The target was the invasion associated locus B family protein of Pluralibacter gergoviae.

Target sequence: MPQWQYVLSALLIAAGTLLTTAQGASHEHWSIAQARERPLQIESWVLDCTGAQQPCQVFQELTRTDTGRRALLVKFVPSGMKKVRMIVGTPLGVNLENGVAFTPDHNLLPTVLPFSGCLHEGCLAEANIDGARAVEGLTSMDIRYLQGQTPVNFSLNLKGLSAALTMAQRHFERHASGTEQ

Starting minibinder sequence: FLTKKETAQFLRRELRDYQADERKARAAGDKEAAKEAREDVQMVRRLLKLKASGGGFPDNRRPPRR

Co-folded model of the target and the binder:
């Protein structure tokens, strides 16, 4: 019994994982949903359900044509029942003190998102929103950060976002119901 | 990325799932969930019409000029 090698047990666990794929109706239904294979583009927004065991995400990324580096990332990730995490990514070297200002539909009073940290690709600011309905009916979003003292502004068309995020949220909620049992 | 044909197949599966969600909510007497599922059915139908008439991916690799 020395082989916790298991390799057979690990294969049985992997086959149990595959059996979850093959035997589990919830896993089989999950795989048949099929959004997990490749991303879907809806207008400017990407619905990416390709990560195994991860929620779908909805994002748009703008890169500088001269460097290939990030100019802006806006990402939404379902995180609970009717809860979505909004993530804004900037380049490195931005003024962290001022955060990221975003203004849906050109409101006069922007909301400021504090930066949570920086990674190799850039800095991230985060907020939680009340599900896909929080973006329903919005047509644009203005985003601003400071690079040094220089403002950098984006005006994003939100066409397709509500649909993509609704689908991501429903997929999350369906998977969560099946997985918890 | 999904092809145009695969996108339509994906959206038709979502449509069936949301229609089933609406039926389940109605059977459970959950009027708010049924209304939400119905709205999402209509949203997917609009996407199917949009995909049938259009279009390539927007260029999301260009930085803003600002």
């Amino acid at each position: 019994m020395p082989q916790w090698q298991y390799v057979l047990s690990a294969l049985l666990i992997a086959a149990g994982t595959l059996l979850t794929t093959a035997q589990g109706a919830s896993h089989e239904h999950w795989s048949i949903a099929q959004a997990r294979e490749r991303p879907l583009q809806i207008e400017s927004w990407v619905l990416d359900c390709t990560g195994a065991q991860q929620p779908c995400q909805v994002f748009q990324e703008l890169t500088r044509t001269d460097t290939g580096r990030r100019a802006l990332l806006v990402k939404f990730v379902p995180s609970g029942m009717k809860k979505v995490r909004m993530i804004v990514g900037t380049p490195l070297g931005v003024n962290l003190e001022n955060g990221v200002a975003f203004t849906p539909d050109h409101n006069l009073l922007p909301t400021v998102l504090p930066f949570s940290g920086c990674l190799h690709e850039g800095c991230l600011a985060e907020a939680n929103i009340d599900g896909a309905r929080a973006v329903e009916g919005l047509t644009s979003m203005d985003i601003r950060y400071l690079q040094g003292q220089t403002p950098v502004n984006f005006s994003l068309n939100l066409k397709g976002l509500s649909a993509a995020l609704t689908m991501a949220q429903r997929h999350f909620e369906r998977h969560a119901s099946g997985t918890e049992q | 990325f999904l092809t145009k044909k695969e996108t339509a197949q994906f959206l038709r599966r979502e449509l069936r799932d949301y229609q089933a969600d609406e039926r389940k909510a109605r059977a459970a007497g959950d009027k708010e969930a049924a209304k939400e599922a119905r709205e999402d059915v209509q949203m997917v139908r609009r996407l199917l019409k949009l995909k049938a008439s259009g279009g390539g991916f927007p260029d999301n690799r260009r930085p803003p000029r600002r």

Every structure and binding effect described here was predicted by computation rather than measured.

## Step 1: Position 14

Per the model, E to L at position 14 probably lowered affinity for the target sharply. E14, in the binder's first helix, had only grazed target M167, and with leucine the complex could not be modelled reliably. So faint a contact did not explain the loss, and the starting design remained the running best.

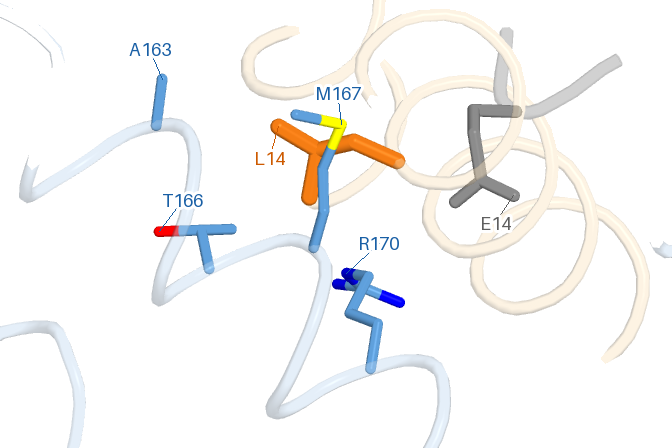
E to L at position 14, overlaid on the earlier pose near target M167 and R170, with the old side chain gray, the new one orange and target residues blue. Only one of the repeated predictions is pictured each time, with dashes for its possible hydrogen bonds; the text follows the consensus of the predictions, so the two can differ.

## Step 2: Position 17

Relative to the running best, D to F at position 17 gave a better predicted binder. Both side chains lay against target R174, but an aromatic ring offers arginine a broad face, which may have suited it better. R174 also traded its salt bridge with binder D21 for one with binder E14. This first-helix mutation was carried forward.

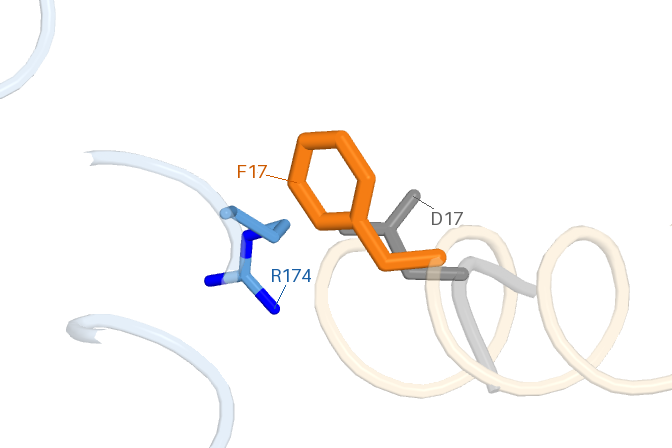
D to F at position 17, beside target R174.

## Step 3: Position 17

For the variant with F to W at position 17, predicted binding strength shrank. Tryptophan kept the contact with target R174 and reached target H171, which also gained a hydrogen bond from binder E14. However, the binder moved, suggesting that the larger ring fitted only at a cost to the overall arrangement. F17 stayed.

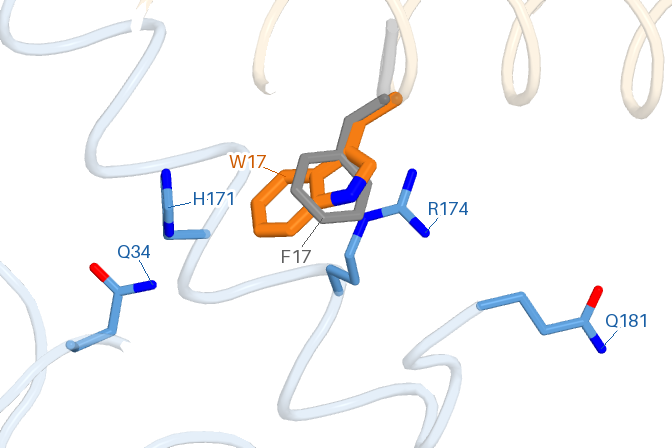
F to W at position 17, with target H171 and R174.

## Step 4: Position 17

F to H at position 17 probably weakened binding greatly, according to the model. Histidine still rested on target R174, but the binder settled differently. With both alternative rings behind phenylalanine, aromaticity alone seemed insufficient, and a medium-sized, nonpolar ring appeared to fit best.

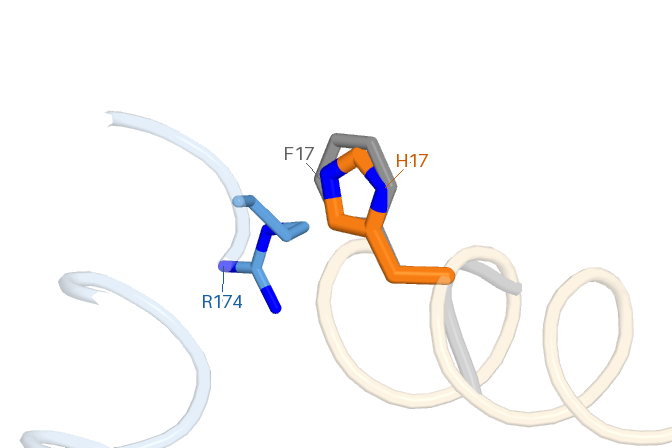
F to H at position 17 near target R174, with the old binder overlaid on the new pose.

## Step 5: Position 47

Compared with the running best, L to V at position 47 made a poorer predicted binder. L47, in the binder's second helix, had nestled against target M167, whereas valine only brushed M167 and A163. The binder repositioned, and its M43 came against M167. Valine's shorter reach and weaker preference for helices may both have mattered, and leucine was kept.

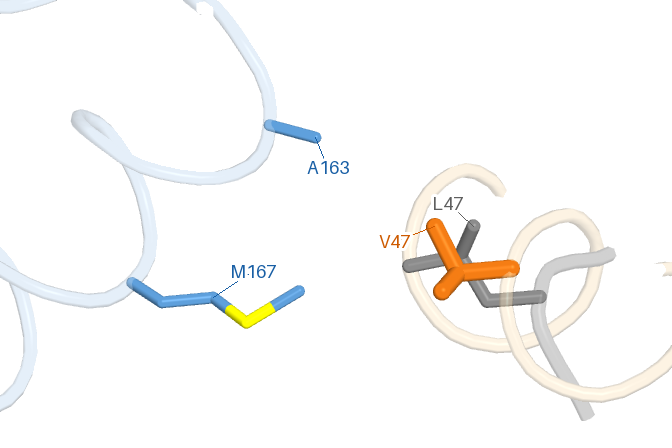
L to V at position 47 near target A163 and M167, with the old binder overlaid on the new pose.

## Step 6: Position 47

With L to P at position 47, computed binding strength fell steeply. No dependable arrangement of the complex emerged. Proline lacks both leucine's reach toward target M167 and the backbone NH that a helix needs, which could explain why it fared worse than valine.

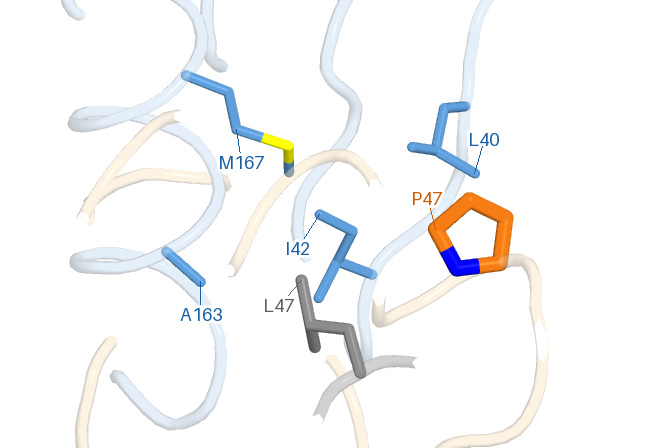
L to P at position 47, overlaid on the earlier pose near target A163 and M167.

## Step 7: Position 18

The model indicated that Y to V at position 18 probably cut affinity severely. Y18, in the binder's first helix, had leaned on target R170, while the valine variant could not be placed with confidence. A short, branched side chain presumably could not replace the ring's broad contact with arginine. Tyrosine stayed.

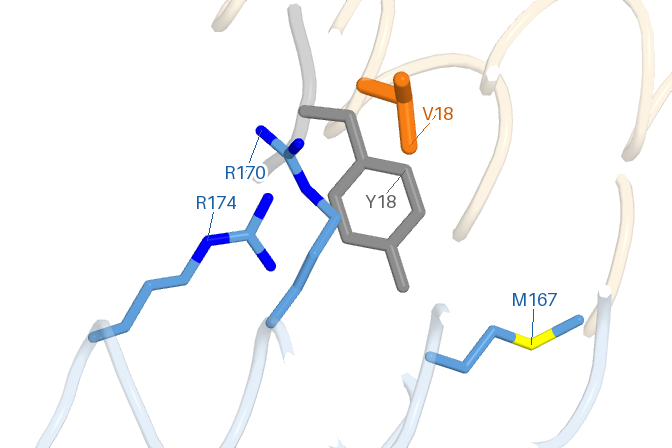
Y to V at position 18, with target M167, R170 and R174.

## Step 8: Position 59

Against the running best, D to L at position 59 yielded a much poorer predicted binder. Neither residue, in the binder's C-terminal loop, touched the target consistently, although binder P63 gained a contact with target R64. The contacts did not account for the decline, and the mutation was dropped.

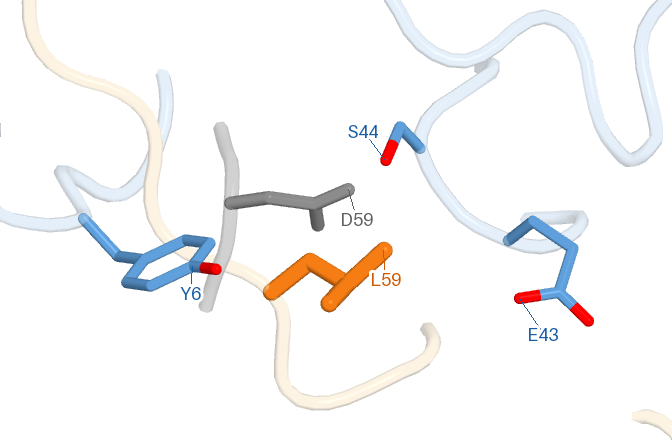
D to L at position 59, with target Y6, E43 and S44.

## Step 9: Position 40

For D to P at position 40, the modelled strength of binding decreased. D40, in the binder's second helix, had rested against target T166 and formed a salt bridge with target R170. Proline only skimmed both, and the binder changed position. The lost charge pair and strain on the helix were both plausible causes, and aspartate was retained.

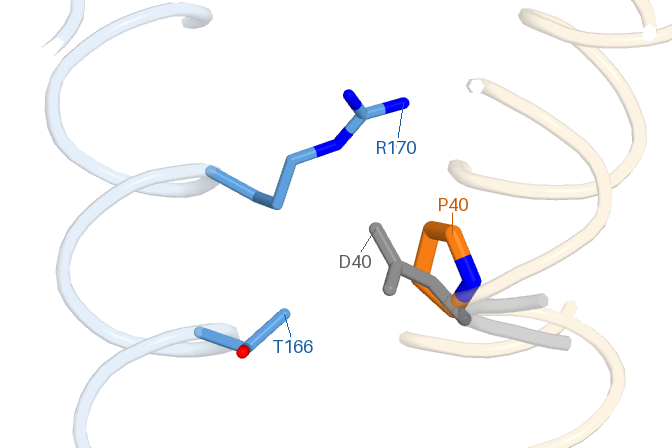
D to P at position 40, facing target T166 and R170.

## Step 10: Position 56

Per the model, G to D at position 56 probably reduced affinity by a large margin. G56, in the binder's C-terminal loop, had lightly touched target Q41. Aspartate found no lasting partner, and the binder sat differently. The loop may have needed glycine's backbone freedom, so G56 stayed.

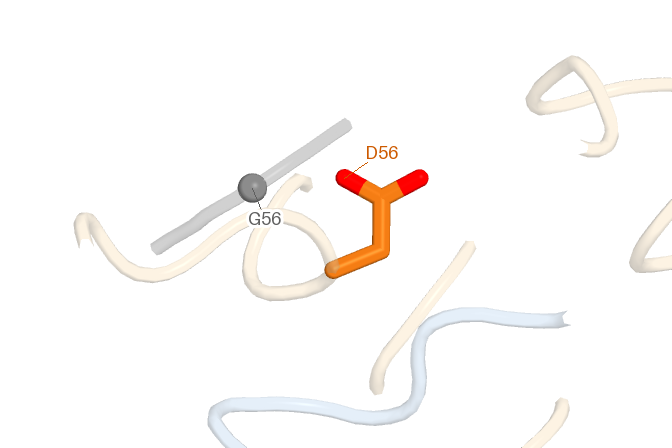
G to D at position 56, with the old binder overlaid on the new pose and no target residue near enough to draw.

## Step 11: Position 10

Relative to the running best, F to L at position 10 produced a far weaker predicted binder. F10, in the binder's first helix, had covered target L40 and L47, and the leucine variant had no trustworthy binding arrangement. Leucine is also hydrophobic, so these strand residues likely called for the ring's size and flat shape.

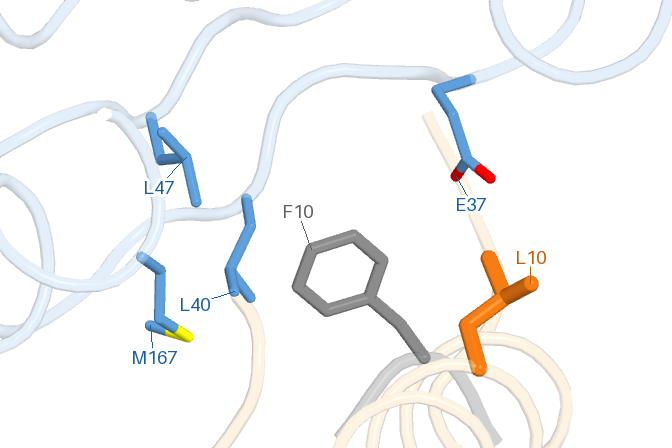
F to L at position 10, overlaid on the earlier pose near target L40 and L47.

## Step 12: Position 61

For the variant with R to P at position 61, predicted binding strength grew. R61, in the binder's C-terminal loop, had just grazed target T65. Proline instead brushed target Q41 as the binder resettled. Such light contacts explained little, though proline may have stiffened the loop in a useful shape. The mutation joined F17 in the running best.

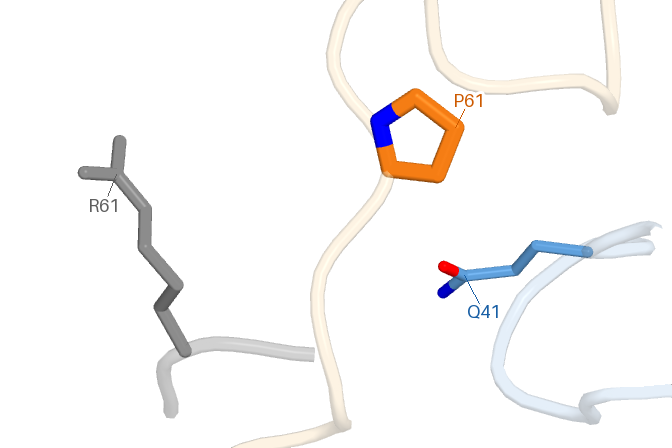
R to P at position 61 near target Q41, with the old binder overlaid on the new pose.

## Step 13: Position 50

By the model's estimate, L to V at position 50 probably lowered affinity drastically. L50, in the binder's second helix, had no regular contact with the target, yet the valine variant could not be positioned reliably. Any explanation was therefore indirect, perhaps involving support for the binder's own fold. Leucine remained.

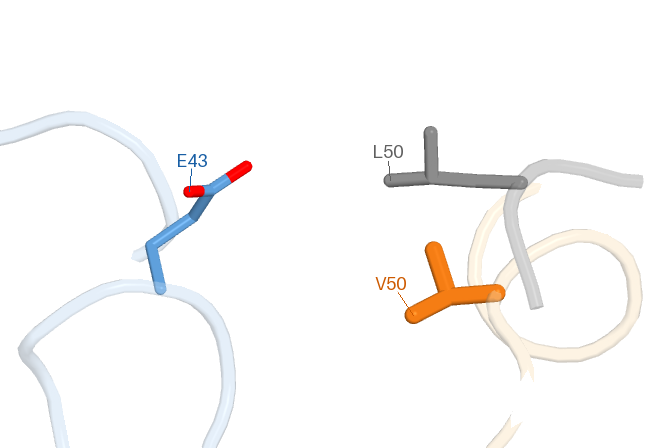
L to V at position 50, overlaid on the earlier pose near target E43.

## Step 14: Position 1

Set against the running best, F to S at position 1 made a much worse predicted binder. The binder's N-terminal phenylalanine had lain across target P39, Q41 and V46. With serine, the model found no convincing complex. A small polar side chain probably left this largely nonpolar patch uncovered, and F1 was kept.

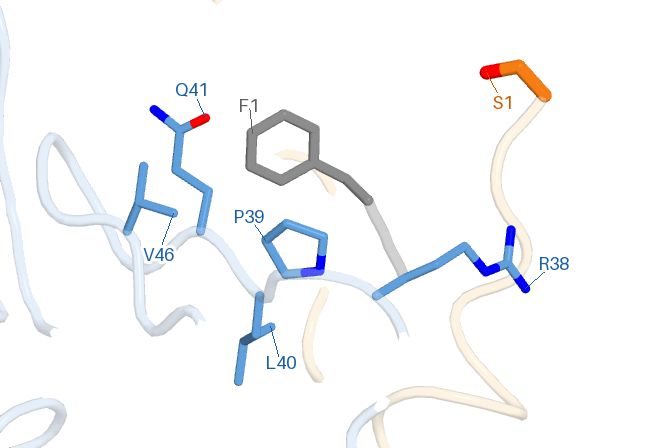
F to S at position 1, overlaid on the earlier pose near target P39, Q41 and V46.

## Step 15: Position 62

With R to T at position 62, predicted binding strength persisted at about the same level. R62, in the binder's C-terminal loop, had no consistent target partner, while T62 made a hydrogen bond to target Q41 through its backbone. The added bond brought no clear benefit, and the running best was unchanged.

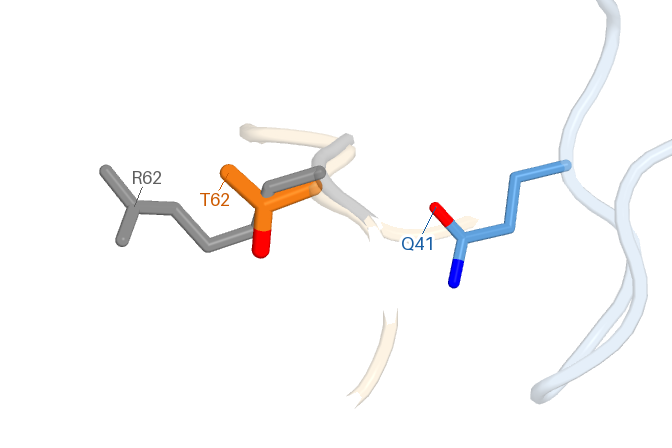
R to T at position 62, beside target Q41.

## Step 16: Position 6

According to the model, E to K at position 6 probably lowered affinity greatly. E6, in the binder's first helix, had formed a salt bridge with target R38, and the lysine variant gave no reliable complex. Reversing the charge likely turned attraction into repulsion, so glutamate stayed.

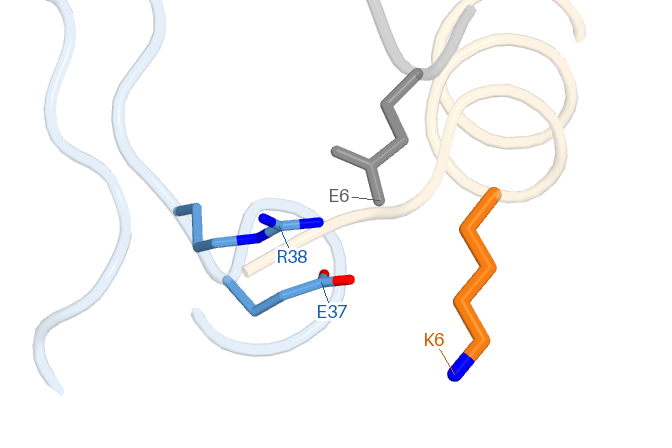
E to K at position 6, overlaid on the earlier pose near target E37 and R38.

## The overall best

The best design carried D to F at position 17 and R to P at position 61. It was predicted to bind far better than the starting design, and its interface was modelled with confidence.

Final sequence: FLTKKETAQFLRRELRFYQADERKARAAGDKEAAKEAREDVQMVRRLLKLKASGGGFPDNPRPPRR

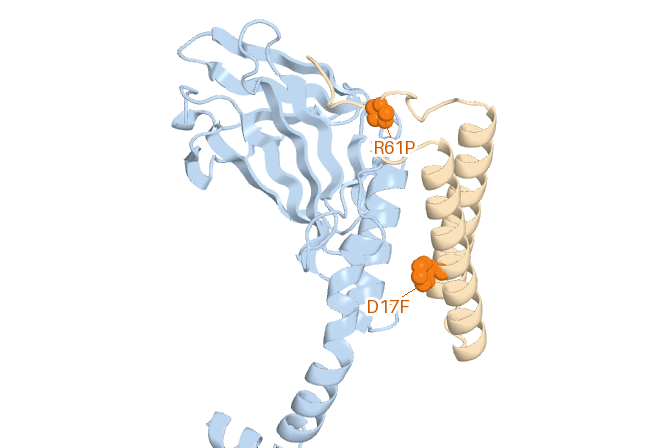
The final complex, with the target pale blue, the binder pale orange and the mutated side chains at positions 17 and 61 as orange spheres.

## What the target wanted

On the target's strands and adjoining loop, the predictions favored large aromatic side chains: binder F1 over target P39, Q41 and V46, and binder F10 over target L40 and L47. They also favored a negative charge at binder position 6, opposite target R38. Binder L2 and F57 added nonpolar contacts here, though neither was varied.

On the helical part of the site, the predictions favored rings and acids around the target's arginines. Binder F17 and E14 met target R174, while binder Y18, D21 and D40 met target R170. Binder L47 covered target A163 and M167, where it did better than shorter side chains. Binder E36 and E39 paired with target K82 and R133 respectively, but went untested.

In the binder's C-terminal loop, the predictions favored keeping G56 and D59 and placing proline at position 61, while position 62 tolerated threonine. They argued against smaller side chains at positions 1, 10, 18, 47 and 50, tryptophan or histidine at 17, leucine at 14, lysine at 6, and proline at the helical positions 40 and 47. Extra contacts did not guarantee stronger predicted binding, and residues with little target contact were not necessarily safe to change.